The target is a DUF4279 domain-containing protein from Pseudomonas.

Target sequence: MTTTGEVYFAMYGDNFEPDEVTAYIGLTATEIFRKGPRSPDAPLRRNSCWSVSNGRIESDLIDVYEMSEALVTRLAPFAAKIVEAKQKFNLRCVFQTVLWIDQDEEAPMPAIGFGLPVIDFIHIVGATIDIDTYRN

Starting nanobody (VHH), numbered sequentially along the chain: QLQLVESGGGLVQAGGSLRLSCTASGSTNNMGWFRQGPGKEREFVAVINPSGTAAYYVDSVKGRFTISRDNAKNTLYLQMNSLKSEDTAVYYCAAIRYYDELFNYWGKGTRVTVSS

Folding the sequences together gives this model.
């Protein structure tokens, strides 16, 4: 079993249409969802979301420094639009890391951290950092 | 209450320069400039982090405008070069206090008019 990691940037809000955020920023989301019912059997979503991910990576060499830098390199050209959209649509920004960590005691642990360019981006767009770890 | 006071606006010929200032009455997190042109919605211009190490600009002003801050004076600046008629607007200073996520503090604005 191998460690899997994902880093993504998400904006959440109660009253916004994610397609309007896409139009405003000029960057297509990787995933969106809308507040409200999905199906009779699923819990109601309590907010709407617009997010961009570089996808899940399965590797013995998970390096969050590298993954977060790659995502910020993709997002940085849109930083001004993200700041503007956050203000216009009253959104909360989250810079999210998710790790499914291989429990084999011989398996390498992921490197977890953020370089200065990533930290500067997170701060300028007013994002919180959230890190979810799971036993795989 | 945090107060923000802009200055430095005026009438300038196209191709000219102006420097806007904004004095804050206390410490701030990110600070920025917004503008509202005639008949238009208010738009983002530039933002700078507390240390001044990162700044971002709307595309239409990149290479012409420079945002900076002097934390010893609690003052934000916008150096505007190579001004164009489309830069005519009321310019607003805006700030975030610690733990806020949005620009909740605004100045009253300073008017910039660029003539041909």
């Amino acid at each position: 079993m191998t460690t899997t990691g994902e880093v993504y940037f998400a904006m959440y809000g109660d009253n916004f249409e994610p397609d309007e955020v896409t139009a405003y920023i000029g960057l297509t989301a990787t995933e969106i969802f809308r507040k409200g019912p999905r199906s009779p059997d699923a819990p109601l979503r309590r907010n709407s979301c617009w997010s961009v991910s570089n996808g899940r990576i399965e590797s013995d060499l998970i390096d969050v420094y590298e993954m977060s830098e790659a995502l910020v390199t993709r997002l940085a050209p849109f930083a001004a639009k993200i700041v503007e959209a956050k203000q216009k649509f009253n959104l909360r920004c989250v810079f999210q890391t998710v790790l499914w960590i291989d429990q084999d005691e011989e398996a390498p642990m992921p490197a977890i951290g953020f370089g200065l360019p990533v930290i500067d981006f997170i701060h300028i767009v007013g994002a919180t950092i959230d890190i979810d770890t799971y036993r795989n | 209450q945090l107060q923000l006071v802009e200055s430095g606006g005026g009438l300038v010929q196209a191709g000219g320069s102006l420097r806007l200032s904004c004095t804050a009455s206390g410490s701030t997190n990110n600070m920025g400039w917004f503008r509202q042109g005639p008949g238009k919605e208010r738009e983002f211009v530039a933002v700078i982090n507390p240390s001044g190490t990162a700044a971002y600009y709307v595309d239409s002003v990149k290479g012409r405008f420079t945002i900076s801050r002097d934390n010893a004076k609690n003052t934000l600046y916008l150096q505007m070069n190579s001004l164009k008629s489309e830069d005519t607007a009321v310019y607003y200073c805006a700030a975030i206090r610690y733990y806020d996520e949005l620009f909740n503090y605004w100045g009253k604005g300073t008017r910039v008019t660029v003539s041909s």

All structures here are computed, and each outcome comes from comparing predicted interfaces, with nothing measured.

Trial 1 makes the edit Pro50Ser in CDR2 of the starting nanobody, which serves as the first template, and the result is a predicted loss. Pro50 rests against the target's His123, a helix residue. With serine in its place, the binder can no longer be positioned reliably. Proline offers a compact nonpolar ring and restrains the backbone, so a small polar replacement may cost both packing and loop rigidity. The template keeps its proline.

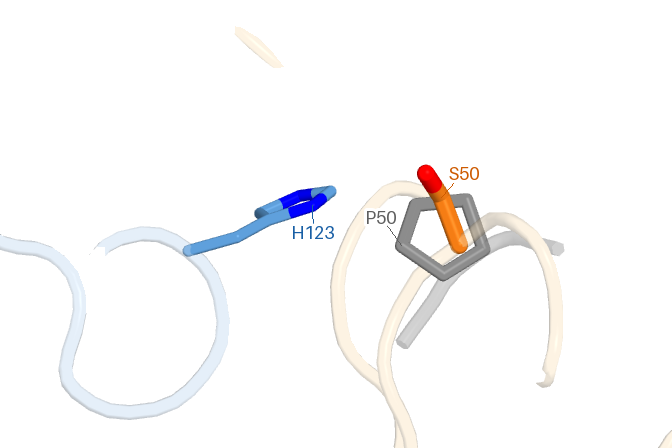
Pro50Ser beside the target's His123, with the old side chain in gray, the new one in orange and the target residue in blue. Throughout, dashed lines are the polar contacts of just the one model drawn; the description keeps to bonds found in a majority of the models.

In trial 2, the CDR3 edit Phe103Asn is expected to hurt. Phe103 lies against Gln87 on a target helix and also hydrogen-bonds to it through the binder's backbone. The asparagine variant has no dependable modelled arrangement. An amide might look like a natural partner for glutamine, but it offers much less surface than a phenyl ring, which may be what holds this stretch of backbone in place. The edit is dropped.

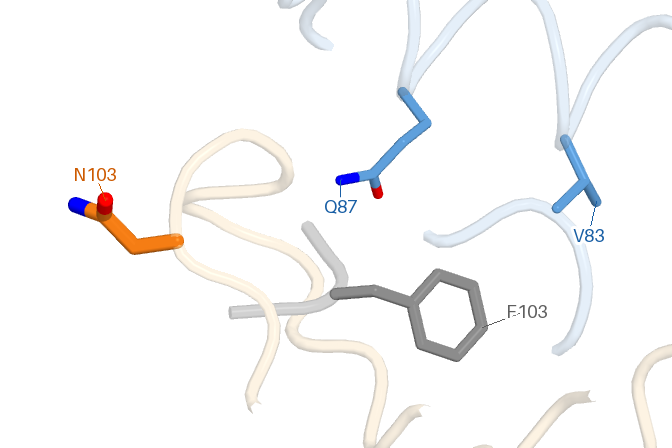
Phe103Asn, with the variant laid onto the earlier design's pose, near target residues Val83 and Gln87.

Trial 3 introduces Tyr56Leu in the strand just after CDR2 and is predicted to boost binding. Leucine touches the same target residues as tyrosine, Ala79 and Ile124, and elsewhere the binder's Phe34 comes into contact with the target's Gln87. Ala79 and Ile124 form a nonpolar patch on the target's helices. A smaller aliphatic side chain plausibly fits it more comfortably and lets the neighbouring framework settle against the target. This variant becomes the template.

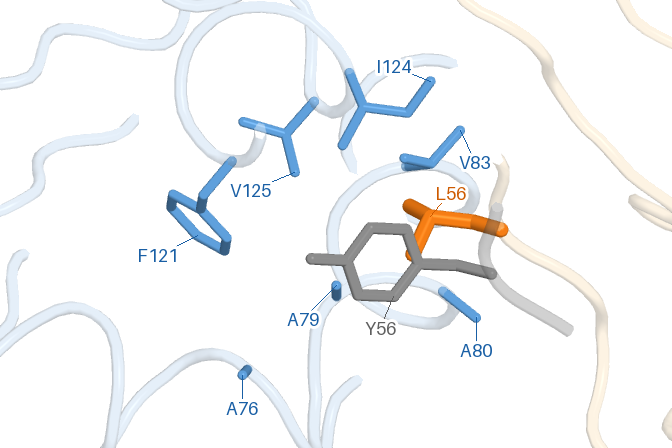
Tyr56Leu among target residues including Ala79, Ala80, Val83 and Ile124.

Ala54Arg, in CDR2, gives a predicted loss in trial 4. Alanine sits against the target's Asp120, and arginine keeps that contact while adding a salt bridge to the same residue. The contacts alone therefore do not explain the result. One possibility is that the ion pair does not repay the cost of immobilising a long side chain and stripping water from the charges. Ala54 stays in the template.

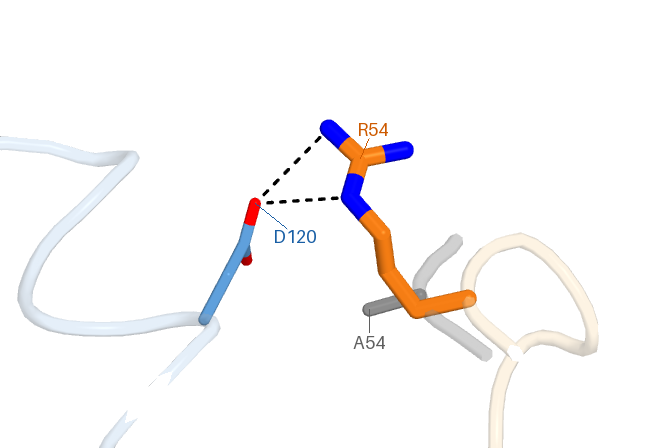
Ala54Arg next to the target's Asp120.

Trial 5 tries Pro50Leu, which leaves predicted binding essentially unchanged. Where proline lies against the target's His123, leucine only grazes it. Other binder residues pick up contacts, however: Asn30 gains a hydrogen bond to His123, Asn49 leans on that histidine, and Thr53 hydrogen-bonds to the target's Asp120. These additions may offset the looser fit at position 50, which suggests that proline is not strictly required. With no clear advantage, the edit is not carried forward.

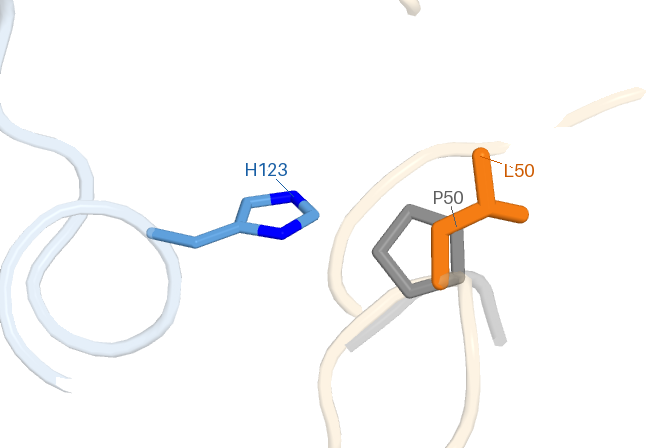
Pro50Leu and the target's His123.

With Leu56Asp, trial 6 produces a large predicted loss. The template's leucine covers the target's Ala79 and Ile124, whereas the aspartate variant finds no convincing placement on the target. A carboxylate is costly to bury against side chains that offer neither an opposite charge nor a hydrogen bond. Read together with trial 3, this points to a preference for a medium-sized hydrophobic residue here, and Leu56 is retained.

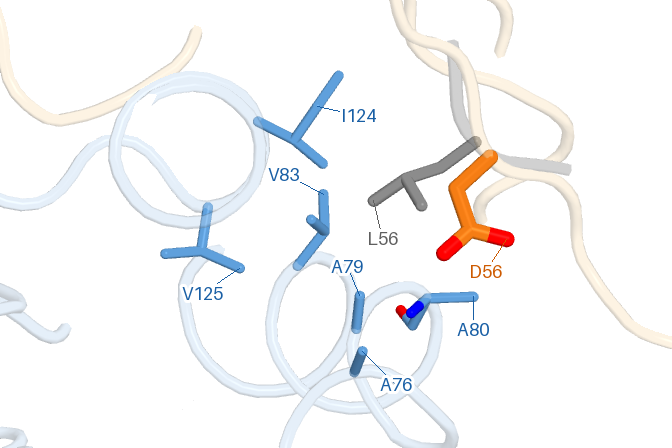
Leu56Asp with surrounding target residues, including Ala79, Ala80, Val83 and Ile124.

Trial 7 makes the CDR3 edit Phe103Leu, which is predicted to diminish binding sharply. Phenylalanine supplies packing and a backbone hydrogen bond at the target's Gln87, but the leucine complex is too uncertain for its contacts to be read. Since leucine is also nonpolar, hydrophobicity alone appears insufficient. The size or flat face of the ring probably matters, either for covering Gln87 or for supporting the shape of CDR3. The template is unchanged.

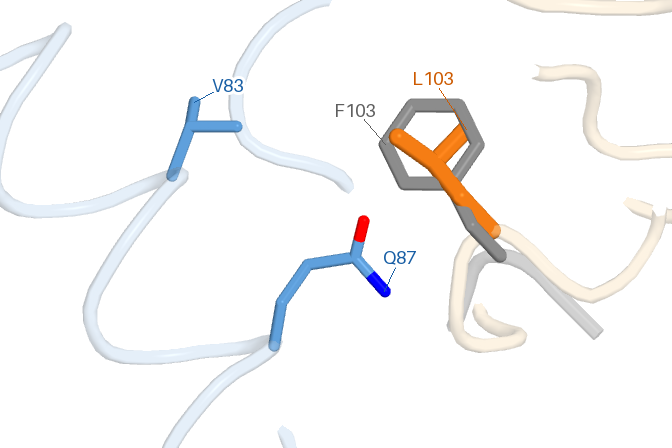
Phe103Leu near Val83 and Gln87 of the target.

In trial 8, Val47Tyr, in the framework strand leading into CDR2, is expected to hurt badly. Valine nestles against the target's Ile124, the same residue that the binder's Leu56 touches. After the edit, the prediction does not settle on a trustworthy complex. A likely reading is that the space suits a short branched side chain, and that a phenol ring crowds the two surfaces apart. Valine remains.

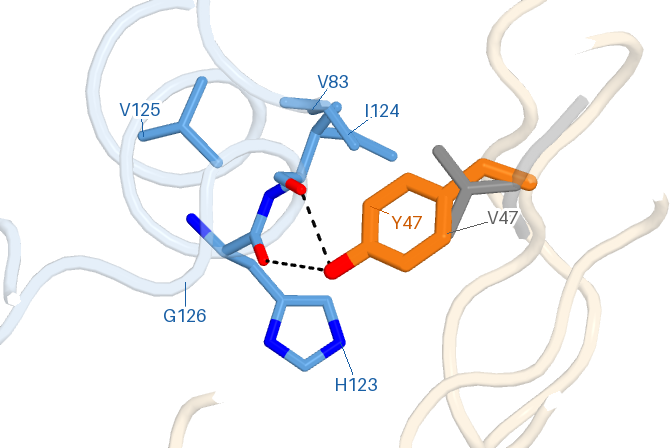
Val47Tyr with target residues Val83, His123, Ile124, Val125 and Gly126.

Phe103Gln brings a large predicted loss in trial 9. In place of phenylalanine's defined contact with the target's Gln87, there is only an uncertain docking. Glutamine reaches farther than the asparagine tried earlier and could in principle pair with the target's amide, yet a flexible polar chain seems no substitute for a rigid ring. The edit is set aside.

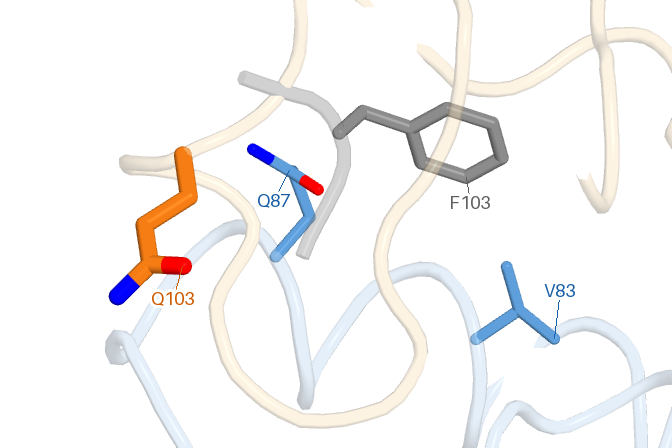
Phe103Gln, with the variant superimposed on the earlier design's pose, beside the target's Val83 and Gln87.

Trial 10 changes the adjacent CDR3 residue with Leu102Tyr and is predicted to diminish binding. In the template, leucine contacts the target's Lys86 and Asn90, where a helix gives way to a loop. Tyrosine keeps these partners, extends to the target's Leu91 and hydrogen-bonds to its backbone. Meanwhile, the binder's Phe34 loses touch with the target's Gln87, and the binder's Glu101 with the target's Arg92. The larger ring may win its local contacts by shifting the binder away from others, so Leu102 is kept.

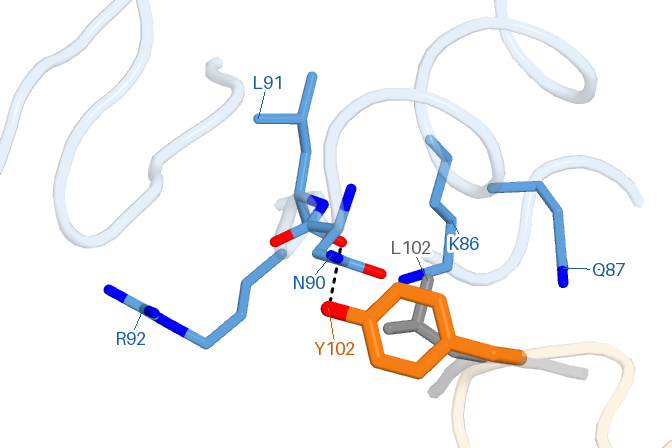
Leu102Tyr alongside target residues Lys86, Gln87, Asn90, Leu91 and Arg92.

The edit in trial 11, Phe103Thr, is expected to hurt considerably. The packing and backbone hydrogen bond that phenylalanine makes with the target's Gln87 cannot be confirmed in the variant, whose position on the target is unresolved. Threonine is short and branches close to the backbone, so it probably leaves much of the ring's space empty. Like asparagine, leucine and glutamine, it lacks the broad aromatic surface this position seems to need. Phe103 stays.

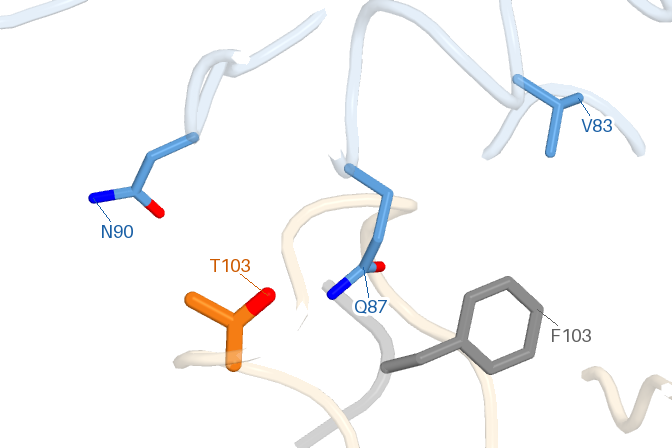
Phe103Thr, with the variant overlaid on the earlier design's pose, near the target's Val83, Gln87 and Asn90.

Trial 12 places Asn30His in CDR1, for a large predicted loss. Asn30 hydrogen-bonds to the target's backbone at His123 and Ile124, and with histidine no credible binding mode emerges. Backbone groups have little freedom to move toward a new partner, so such bonds depend on precise reach and angle. Histidine can form hydrogen bonds too, but its bulkier ring probably presents them in an unsuitable geometry. The template retains asparagine.

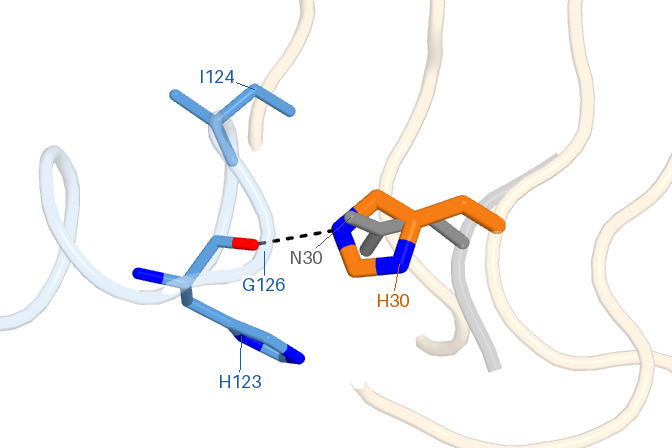
Asn30His by target residues His123, Ile124 and Gly126.

In trial 13, Ile48Phe at the start of CDR2 is predicted to diminish binding greatly. Isoleucine makes only glancing contact with the target's Ile124, and the phenylalanine variant cannot be placed with any certainty. So slight a contact does not account for so large an effect. This position usually points into a nanobody's core, where a bigger side chain could distort the strand and loop that carry the binder's Val47 and Pro50. The edit is discarded.

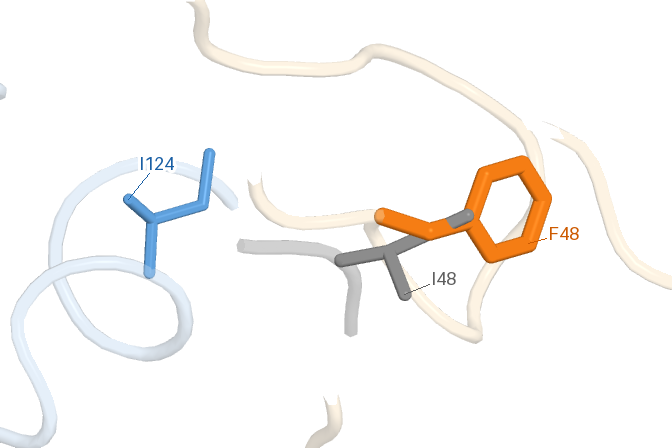
Ile48Phe and the target's Ile124.

Trial 14 tests Ala54Val in CDR2 and yields a predicted gain. Alanine touches only the target's Asp120, while valine keeps that contact and also reaches the target's Ile124. Its extra methyl groups appear to extend the nonpolar cluster that the binder's Val47 and Leu56 form around that isoleucine. Compared with the arginine of trial 4, a little well-placed hydrophobic bulk seems to suit this site better than a complementary charge. Val54 joins Leu56 in the template.

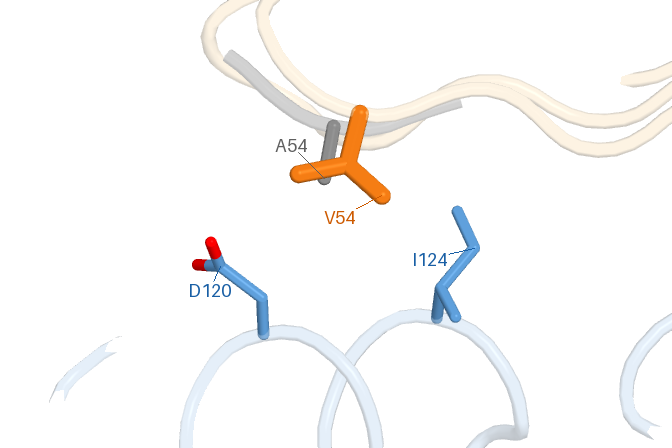
Ala54Val with Asp120 and Ile124 of the target.

Asp100Tyr, in CDR3, is expected to help a great deal in trial 15. Aspartate has no consistent contact with the target, whereas tyrosine lies against Thr128 on a target strand and makes a backbone hydrogen bond to the target's Lys86. The effects spread further. The binder's Tyr99 now meets the target's His123 and Gly126, and the binder's Asn30 gains a hydrogen bond to His123, although the binder's Glu101 gives up its contact with the target's Arg92. Exchanging an unengaged charge for a ring that can rest on the target plausibly anchors this part of CDR3 and draws its neighbour in. The edit is carried forward.

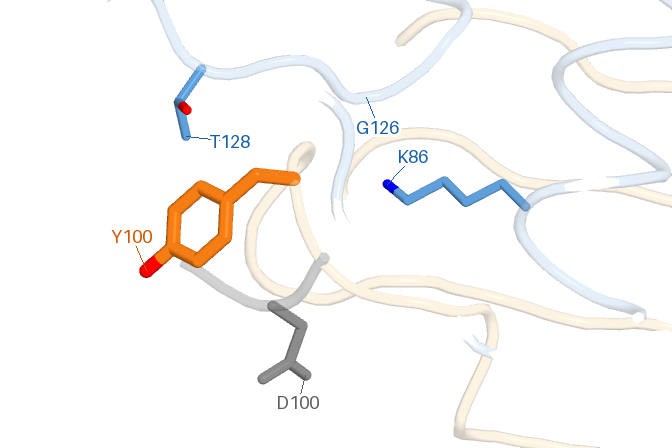
Asp100Tyr, with the old binder laid onto the new pose, near target residues Lys86, Gly126 and Thr128.

The best design of the series combines Ala54Val, Tyr56Leu and Asp100Tyr. It shows a large predicted gain over the starting nanobody, and its interface is modelled with confidence.

Final sequence: QLQLVESGGGLVQAGGSLRLSCTASGSTNNMGWFRQGPGKEREFVAVINPSGTVALYVDSVKGRFTISRDNAKNTLYLQMNSLKSEDTAVYYCAAIRYYYELFNYWGKGTRVTVSS

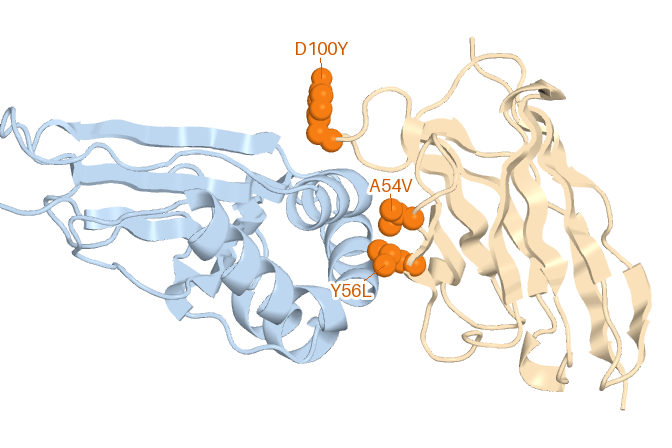
The whole final complex, with the target in pale blue, the binder in pale orange and the side chains changed by Ala54Val, Tyr56Leu and Asp100Tyr as orange spheres.

Against this target, the predictions favor a binder that covers the nonpolar helical surface formed by Ala79, Ala80, Val83 and Ile124 with closely fitted hydrophobic side chains. Valine at binder positions 47 and 54 and leucine at 56 gather around the target's Ile124, while the binder's Phe44 covers the target's Ala80, Val83 and Glu84. Nearby, the target's His123 takes hydrogen bonds from the binder's Asn29 and Asn30 and packing from Pro50 and Tyr99. Asparagine is strongly preferred to histidine at position 30, and at position 50 proline and leucine fare about equally.

In CDR3, the predictions favor aromatic rings at positions 100 and 103: tyrosine against the target's Thr128, and phenylalanine against its Gln87. Leucine is preferred to tyrosine at 102. The backbone of this loop also hydrogen-bonds to the target's Lys86 and Gln87, so its side chains probably matter for the shape they impose as well as for what they touch. A salt bridge from the binder's Glu41 to the target's Lys88 is present in both the starting and final designs, though no trial tests its contribution, nor that of Asn29, Phe44 or Tyr99.

The predictions disfavor aspartate at binder positions 56 and 100, arginine at 54, serine at 50, bulky rings at 47 and 48, and every non-aromatic replacement tried at 103. An added salt bridge or hydrogen bond does not by itself bring a predicted gain. The edits expected to help are those that appear to improve the fit against the target while keeping most of the surrounding contacts in place.